The binder covered a surface of a toxin from Pragia fontium made up of two helices, the strand and short loop that precede them, and a few strand residues from later in the chain. This surface mixed hydrophobic side chains with charged ones of both signs. The binder itself was a helical miniprotein of 74 residues. Nothing here was measured: every structure was predicted, and every statement about binding was inferred from those predictions.

Target sequence: MLKSKEVRLTPKAISDLENIYRYSHREFGQIKAERYIRCIDAALNKLADFPQLGIHYFHLAKDLMGYKVESHIVFYRVQHDVISVLRVLHKSMDYAEYIP

Starting binder sequence: MNEKELTEAVEAAERETGGRGMIPFAIAVIMLEGYIDGQRDRLSPEQLRRLERLLRKAKRKLARPAEEAEAAAQ

Structure prediction before any mutation:
């Protein structure tokens, strides 16, 4: 019987989400910013049910997974009953610069 | 979301303090902060004081689990 994993957000991941929301709100207004952040929320819930939906980013870090959501990539690790979201970065960013 | 919906979302997520409540709580806090920033000129001083107090309390509650998650992930 399959059970959803717990999703945890690091401080950097929370900061990434804050920056995404602020940018979206400034550029596109409250309605679109809320819709965008809810798309990310829905993706995180999907990963809780299906942790292997992302692809492997072996060249960036050990055991690192990434899942595309709109214009961003959710970078995470899968542990027993937990998914740890490390960063949420725009597709255009140099990921190596933000992932040690 | 309007002020009442955001307030209720933060308070409801705050009551679900388990680890599974972290995502909806973080999202609600982020949206509340954006609402205050975008509506500052339209909010009364009383509304602003109330909402900023709620935001400050919620951010303190969010910081502890996030720091614990980072420490555990190391």

In the starting model, the binder's second helix supplied most of the interface, laying Met22, Ile23, Ile27, Ile30 and Met31 across the target's first strand and its helices. The third helix reached target Arg8, Pro11 and Ile14. Each mutant was compared with its parent, the best design available when it was made.

## Mutant 1: Ile30→Met

Binder Ile30, in the second helix, rested against target Leu17, Glu18 and Tyr21. The Ile30→Met mutant was predicted to bind less strongly, and was discarded. It could not be placed reliably on the target, so its contacts were unknown. Methionine is also hydrophobic, but it is unbranched and more flexible, and may have filled this site less snugly than isoleucine.

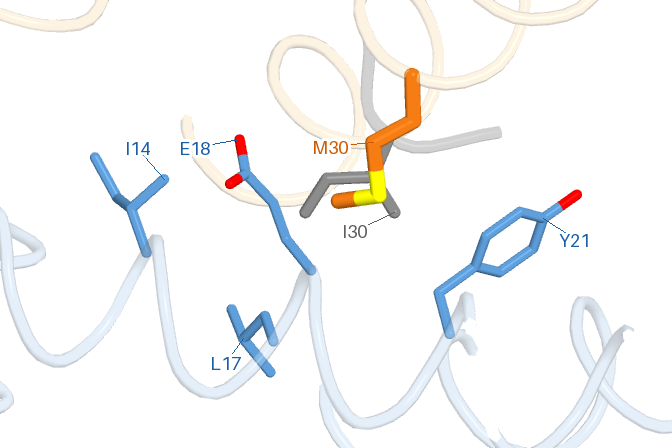
Ile30→Met beside target Ile14, Leu17, Glu18 and Tyr21, with the old side chain in gray, the new one in orange and the target's residues in blue. These views use one predicted model apiece and draw its polar contacts as dashes; only those that persist from model to model count as bonds in the text.

## Mutant 2: Ala72→Leu

Ala72, near the end of the binder's third helix, had no consistent contact with the target. When Ala72→Leu was introduced, modelled binding held steady, and the parent was retained. The leucine lay against target Val82, and its backbone formed a hydrogen bond to target Gln79. Elsewhere, binder Glu68 gained a salt bridge to target Arg8, while binder Met1 lost its backbone hydrogen bond to target Glu34. The added contacts apparently brought no net advantage.

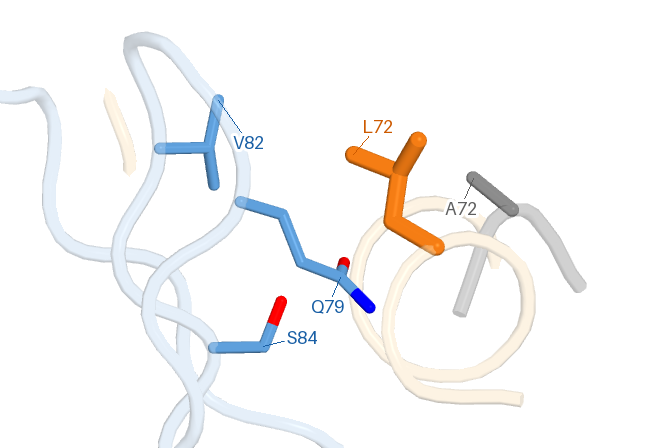
Ala72→Leu with target Gln79, Val82 and Ser84.

## Mutant 3: Glu70→Phe

Binder Glu70, in the third helix, lay against target Pro11. After Glu70→Phe, predicted binding remained comparable, and the edit was not kept. The phenylalanine met the neighbouring target residue, Thr10, instead. The aromatic ring seemed to have traded one surface contact for another of similar value, which also suggested that the negative charge was dispensable here.

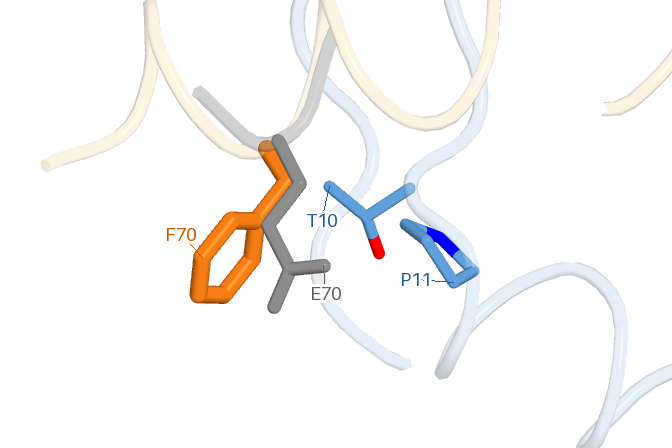
Glu70→Phe with target Thr10 and Pro11.

## Mutant 4: Ala66→Tyr

One turn earlier in the same helix, binder Ala66 also touched target Pro11. Carrying Ala66→Tyr, the binder was expected to bind worse than the parent, which stayed in place. No dependable model of the complex emerged. An alanine contact implies a close approach between the chains, and there was probably too little room for a phenol ring.

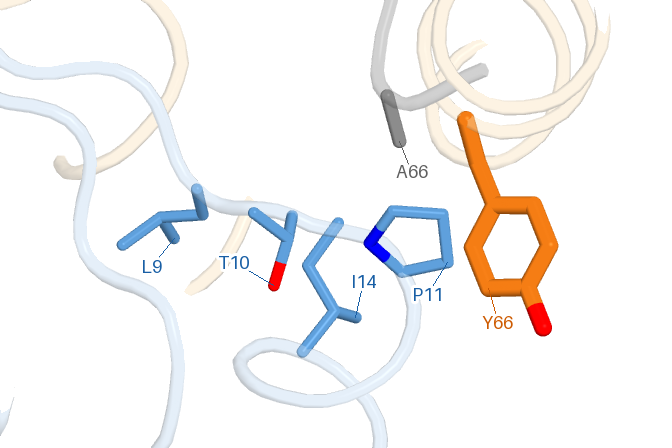
Ala66→Tyr with target Leu9, Thr10, Pro11 and Ile14.

## Mutant 5: Ala66→Gln

The same binder alanine, facing target Pro11, was next replaced with a flexible, polar residue. Incorporating Ala66→Gln reduced the computed affinity, so alanine remained. The binding arrangement was again uncertain. Although slimmer than tyrosine, glutamine may still have been too long for a space suited to a methyl group, and a proline ring offers its amide no hydrogen-bonding partner.

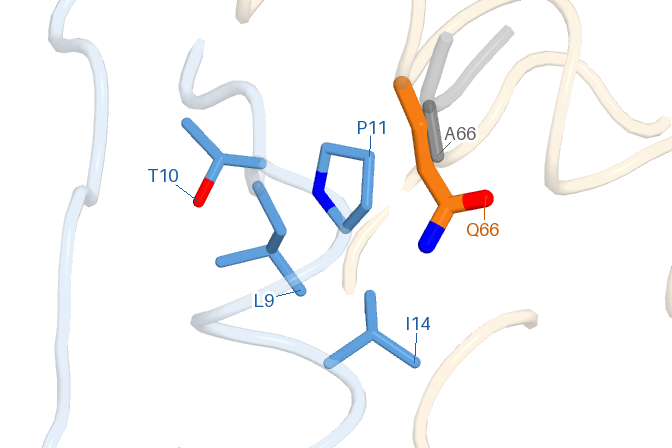
Ala66→Gln with target Leu9, Thr10, Pro11 and Ile14.

## Mutant 6: Met1→Ser

At the binder's N terminus, Met1 made backbone hydrogen bonds to target Gln30 and Glu34. The Met1→Ser mutant was predicted to bind about as strongly as the parent, and was not adopted. Serine kept no persistent contact with the target, which suggested that these terminal hydrogen bonds contributed little in the starting design.

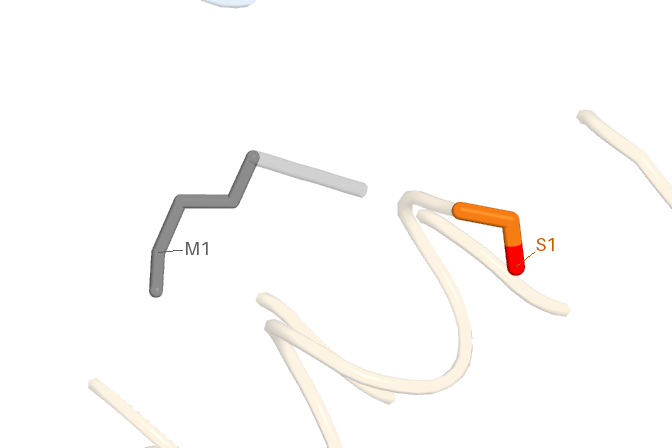
Met1→Ser, with the old binder laid onto the new pose and no target residue near enough to be drawn.

## Mutant 7: Gly19→Thr + Glu33→Lys

Binder Gly19, in a loop, only grazed target Glu6 and Val7, while binder Glu33, in the second helix, sat close to the similarly charged target Glu18. Introducing Gly19→Thr + Glu33→Lys gave tighter modelled binding, and this mutant became the parent.

Thr19 made no lasting contact. Lys33 lay against target Glu18, although it also came near the positive target Arg22, and binder Met1 lost its backbone hydrogen bond to target Glu34. Relief of the repulsion between two glutamates was a plausible source of the gain, but this comparison alone could not separate the two edits.

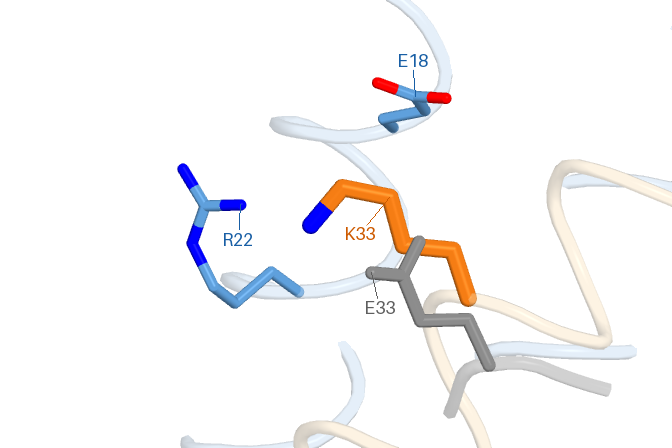
Glu33→Lys with target Glu18 and Arg22.

## Mutant 8: Glu70→Asn + Ala73→Trp

In the new parent, binder Glu70 touched target Thr10 and Pro11, and the backbone of binder Ala73 was hydrogen-bonded to target Arg77. After Glu70→Asn + Ala73→Trp, predicted binding deteriorated sharply, and both edits were dropped. The complex was too uncertain for contacts to be assigned. Tryptophan may have crowded the end of the third helix against the target's strands, or the shorter asparagine may have lost the glutamate's packing; neither edit was tested alone.

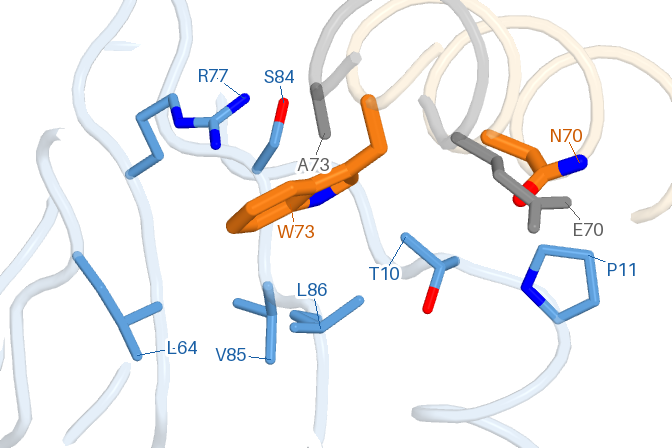
Glu70→Asn + Ala73→Trp with target Thr10, Pro11, Leu64, Arg77, Ser84, Val85 and Leu86.

## Mutant 9: Glu67→Asp

Glu67, in the binder's third helix, made only a glancing contact with target Pro11. With Glu67→Asp, the binder was computed to bind far worse than the parent, and the edit was rejected. No reliable pose was obtained, and so slight an original contact did not explain so large a loss. Aspartate keeps the charge but favors helices less than glutamate, so an effect on the binder's own structure was one possibility.

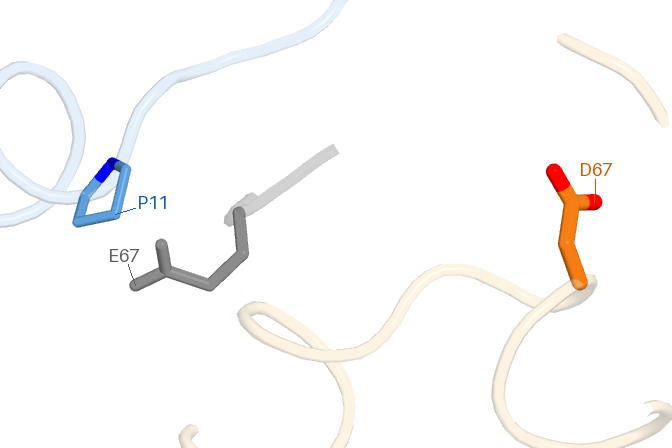
Glu67→Asp near target Pro11, with the mutant laid onto the parent's pose.

## Mutant 10: Ala73→Thr

Binder Ala73, whose backbone bonded to target Arg77, was now edited on its own. Incorporating Ala73→Thr lowered the expected affinity, leaving the parent unchanged. The mutant's position on the target was unresolved. Threonine is bulkier than alanine and branches close to the backbone, so it may have disturbed the end of the helix or its close approach to the target.

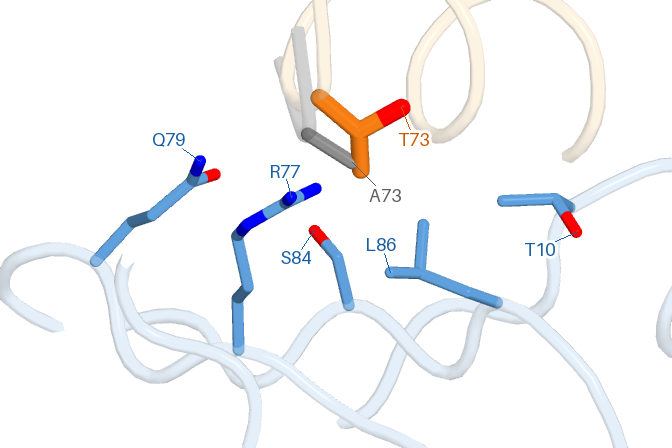
Ala73→Thr with target Thr10, Arg77, Gln79, Ser84 and Leu86.

## Mutant 11: Thr19→Gly

Binder Thr19, which had no regular partner on the target, was returned to glycine while Lys33 was kept. The Thr19→Gly mutant was predicted to bind more strongly, and became the parent.

Gly19 formed a backbone-to-backbone hydrogen bond with target Val7. Its neighbour, binder Arg20, gained a hydrogen bond to target Ser4, contact with target Ala48 and a salt bridge to target Asp49. In exchange, binder Ile23, Met31 and Lys59 lost their respective interactions with target Leu9, Arg38 and Glu18. Glycine's conformational freedom probably let the loop settle against the target strand. Because this design differed from the start only by Glu33→Lys, it also identified the lysine as the helpful edit in mutant 7.

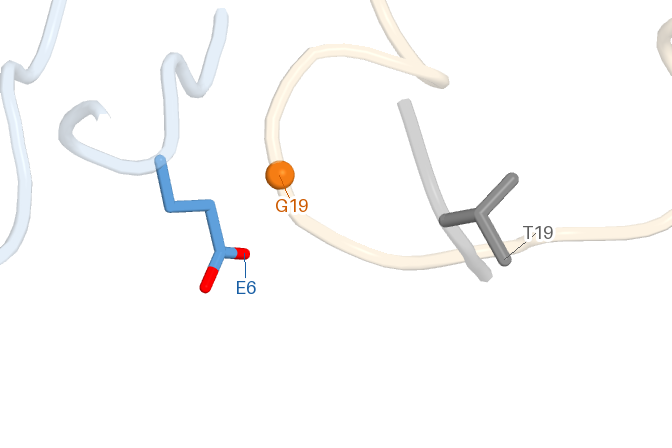
Thr19→Gly near target Glu6, with the old binder laid onto the new pose.

## Mutant 12: Ala66→Gly

Binder Ala66 still rested on target Pro11 in this parent. When Ala66→Gly was introduced, modelled binding became much looser, and alanine was kept. The mutant had no well-defined placement. Glycine removes the methyl group that met the proline and tends to destabilize helices, and either could have mattered. Together with the tyrosine and glutamine mutants, this pointed to a site closely matched to alanine.

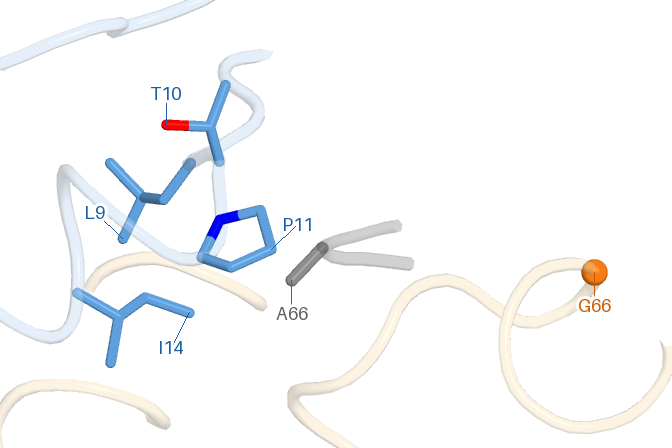
Ala66→Gly with target Leu9, Thr10, Pro11 and Ile14, the mutant being laid onto the parent's pose.

## Mutant 13: Leu62→Tyr

Leu62, in the binder's third helix, made a hydrophobic contact with target Ile14. Predicted binding after Leu62→Tyr deteriorated greatly, and the edit was not carried forward. No trustworthy contacts could be read from the model. The longer, rigid ring and its polar hydroxyl probably fitted poorly where two aliphatic side chains had met.

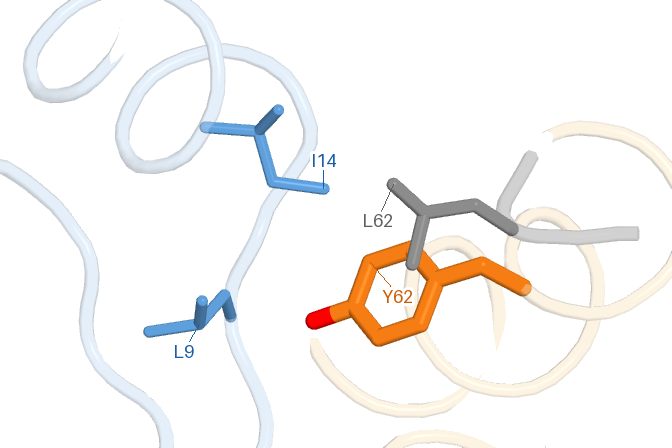
Leu62→Tyr with target Leu9 and Ile14.

## Mutant 14: Ile23→Arg

Binder Ile23, early in the second helix, touched target Val7, Asp41 and Leu44. Carrying Ile23→Arg, the binder was predicted to bind far better than the parent, and replaced it.

The arginine preserved the contacts with target Val7 and Leu44 and reached target Leu9, while forming a salt bridge with target Asp41 and a hydrogen bond to target Asn45. Further along the helix, binder Ile30 gained contact with target Ile14, and binder Met31 with target Ile37 and Arg38. The binder's loop gave up hydrogen bonds from Gly19 to target Val7 and from Arg20 to target Ser4 and Asn45. Arginine probably suited the mixed character of the site: its aliphatic stem could cover the hydrophobic residues, while its charged tip satisfied polar groups that isoleucine could not.

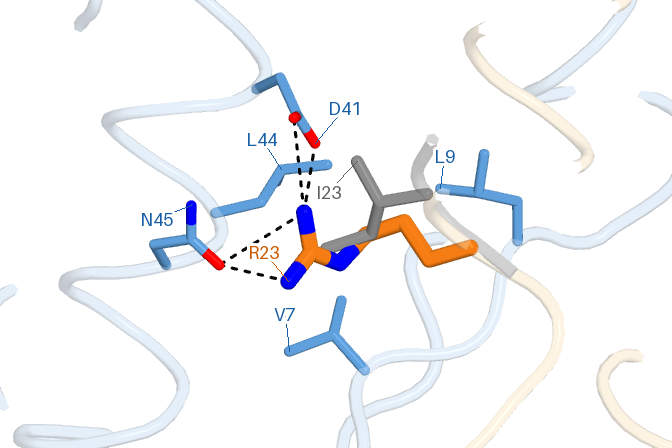
Ile23→Arg with target Val7, Leu9, Asp41, Leu44 and Asn45.

## Mutant 15: Met1→Gln

In this parent, binder Met1 made backbone hydrogen bonds to target Gln30 and Glu34 and also leaned against the latter. Incorporating Met1→Gln reduced the predicted affinity, so methionine stayed. The glutamine found no stable partner, although binder Gln39 gained contact with target Gln30. Loss of the terminal contacts may have contributed, but serine had shed such contacts without penalty in an earlier parent, so they did not fully explain the result.

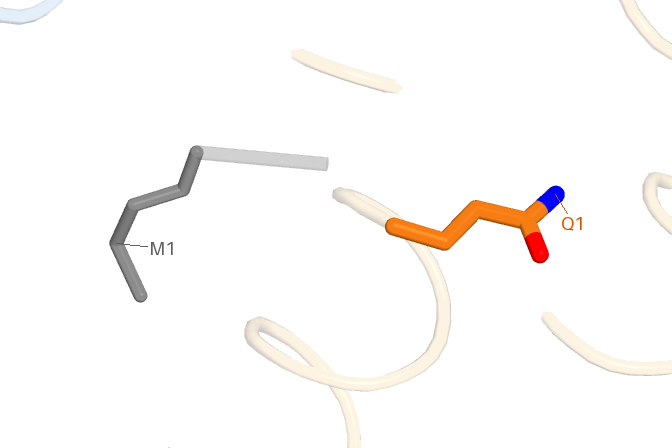
Met1→Gln, with the old binder laid onto the new pose and no target residue close enough to appear.

## Mutant 16: Met22→Lys

Binder Met22, in the second helix, now only brushed target Glu6. With Met22→Lys introduced, computed binding stayed about level, and the parent was retained. The lysine lay along target Glu6 and formed a salt bridge with it, while binder Gly21 and Arg23 gained backbone-to-backbone hydrogen bonds with target Leu9 and Val7, respectively. However, Arg23 exchanged its hydrogen bond to target Asn45 for simple packing, and binder Ala66 and Ala69 lost their contacts with target Pro11 and Arg8. Gains along the strand were perhaps offset by these losses.

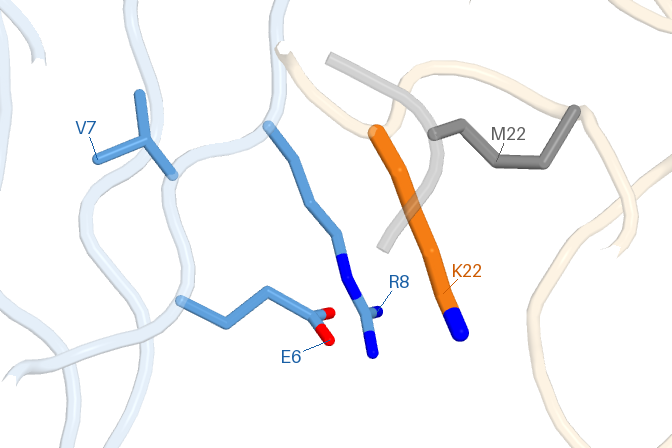
Met22→Lys with target Glu6, Val7 and Arg8.

## The resulting design and the target's preferences

The best design overall was mutant 14, which differed from the start by Ile23→Arg + Glu33→Lys and was predicted to bind far better, with a confidently modelled interface.

Final binder sequence: MNEKELTEAVEAAERETGGRGMRPFAIAVIMLKGYIDGQRDRLSPEQLRRLERLLRKAKRKLARPAEEAEAAAQ

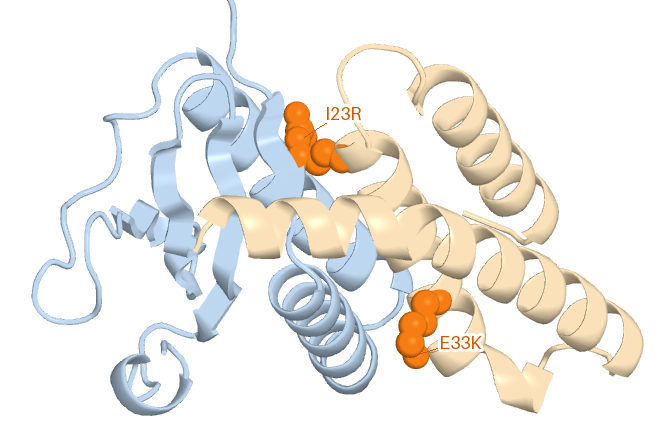
The whole final complex, with the target in pale blue, the binder in pale orange and the side chains changed by Ile23→Arg + Glu33→Lys as orange spheres.

The predictions favored a binder whose second helix combined hydrophobic packing with complementary charge. Position 23 did best with arginine, which spanned target Val7, Leu9 and Leu44 and paired with target Asp41 and Asn45. At position 33, facing target Glu18, lysine was preferred to glutamate. Between them, binder Ile27, Ile30 and Met31 covered the target's helices, with isoleucine preferred to methionine at position 30. Salt bridges from binder Asp37 to target Arg22 and from binder Lys59 to target Glu18 also appeared in the final model, although neither position was edited.

On the binder's third helix, the predictions favored alanine at position 66 against target Pro11, alanine at 73, leucine at 62 and glutamate at 67. Outside the helices, they favored glycine over threonine at 19 and methionine over glutamine at 1. Phenylalanine at 70, leucine at 72 and lysine at 22 were tolerated but offered no predicted gain. The changes to avoid, on this evidence, were added bulk at binder positions 62, 66 and 73, poor helix formers in the third helix, and an acidic side chain at 33 beside target Glu18.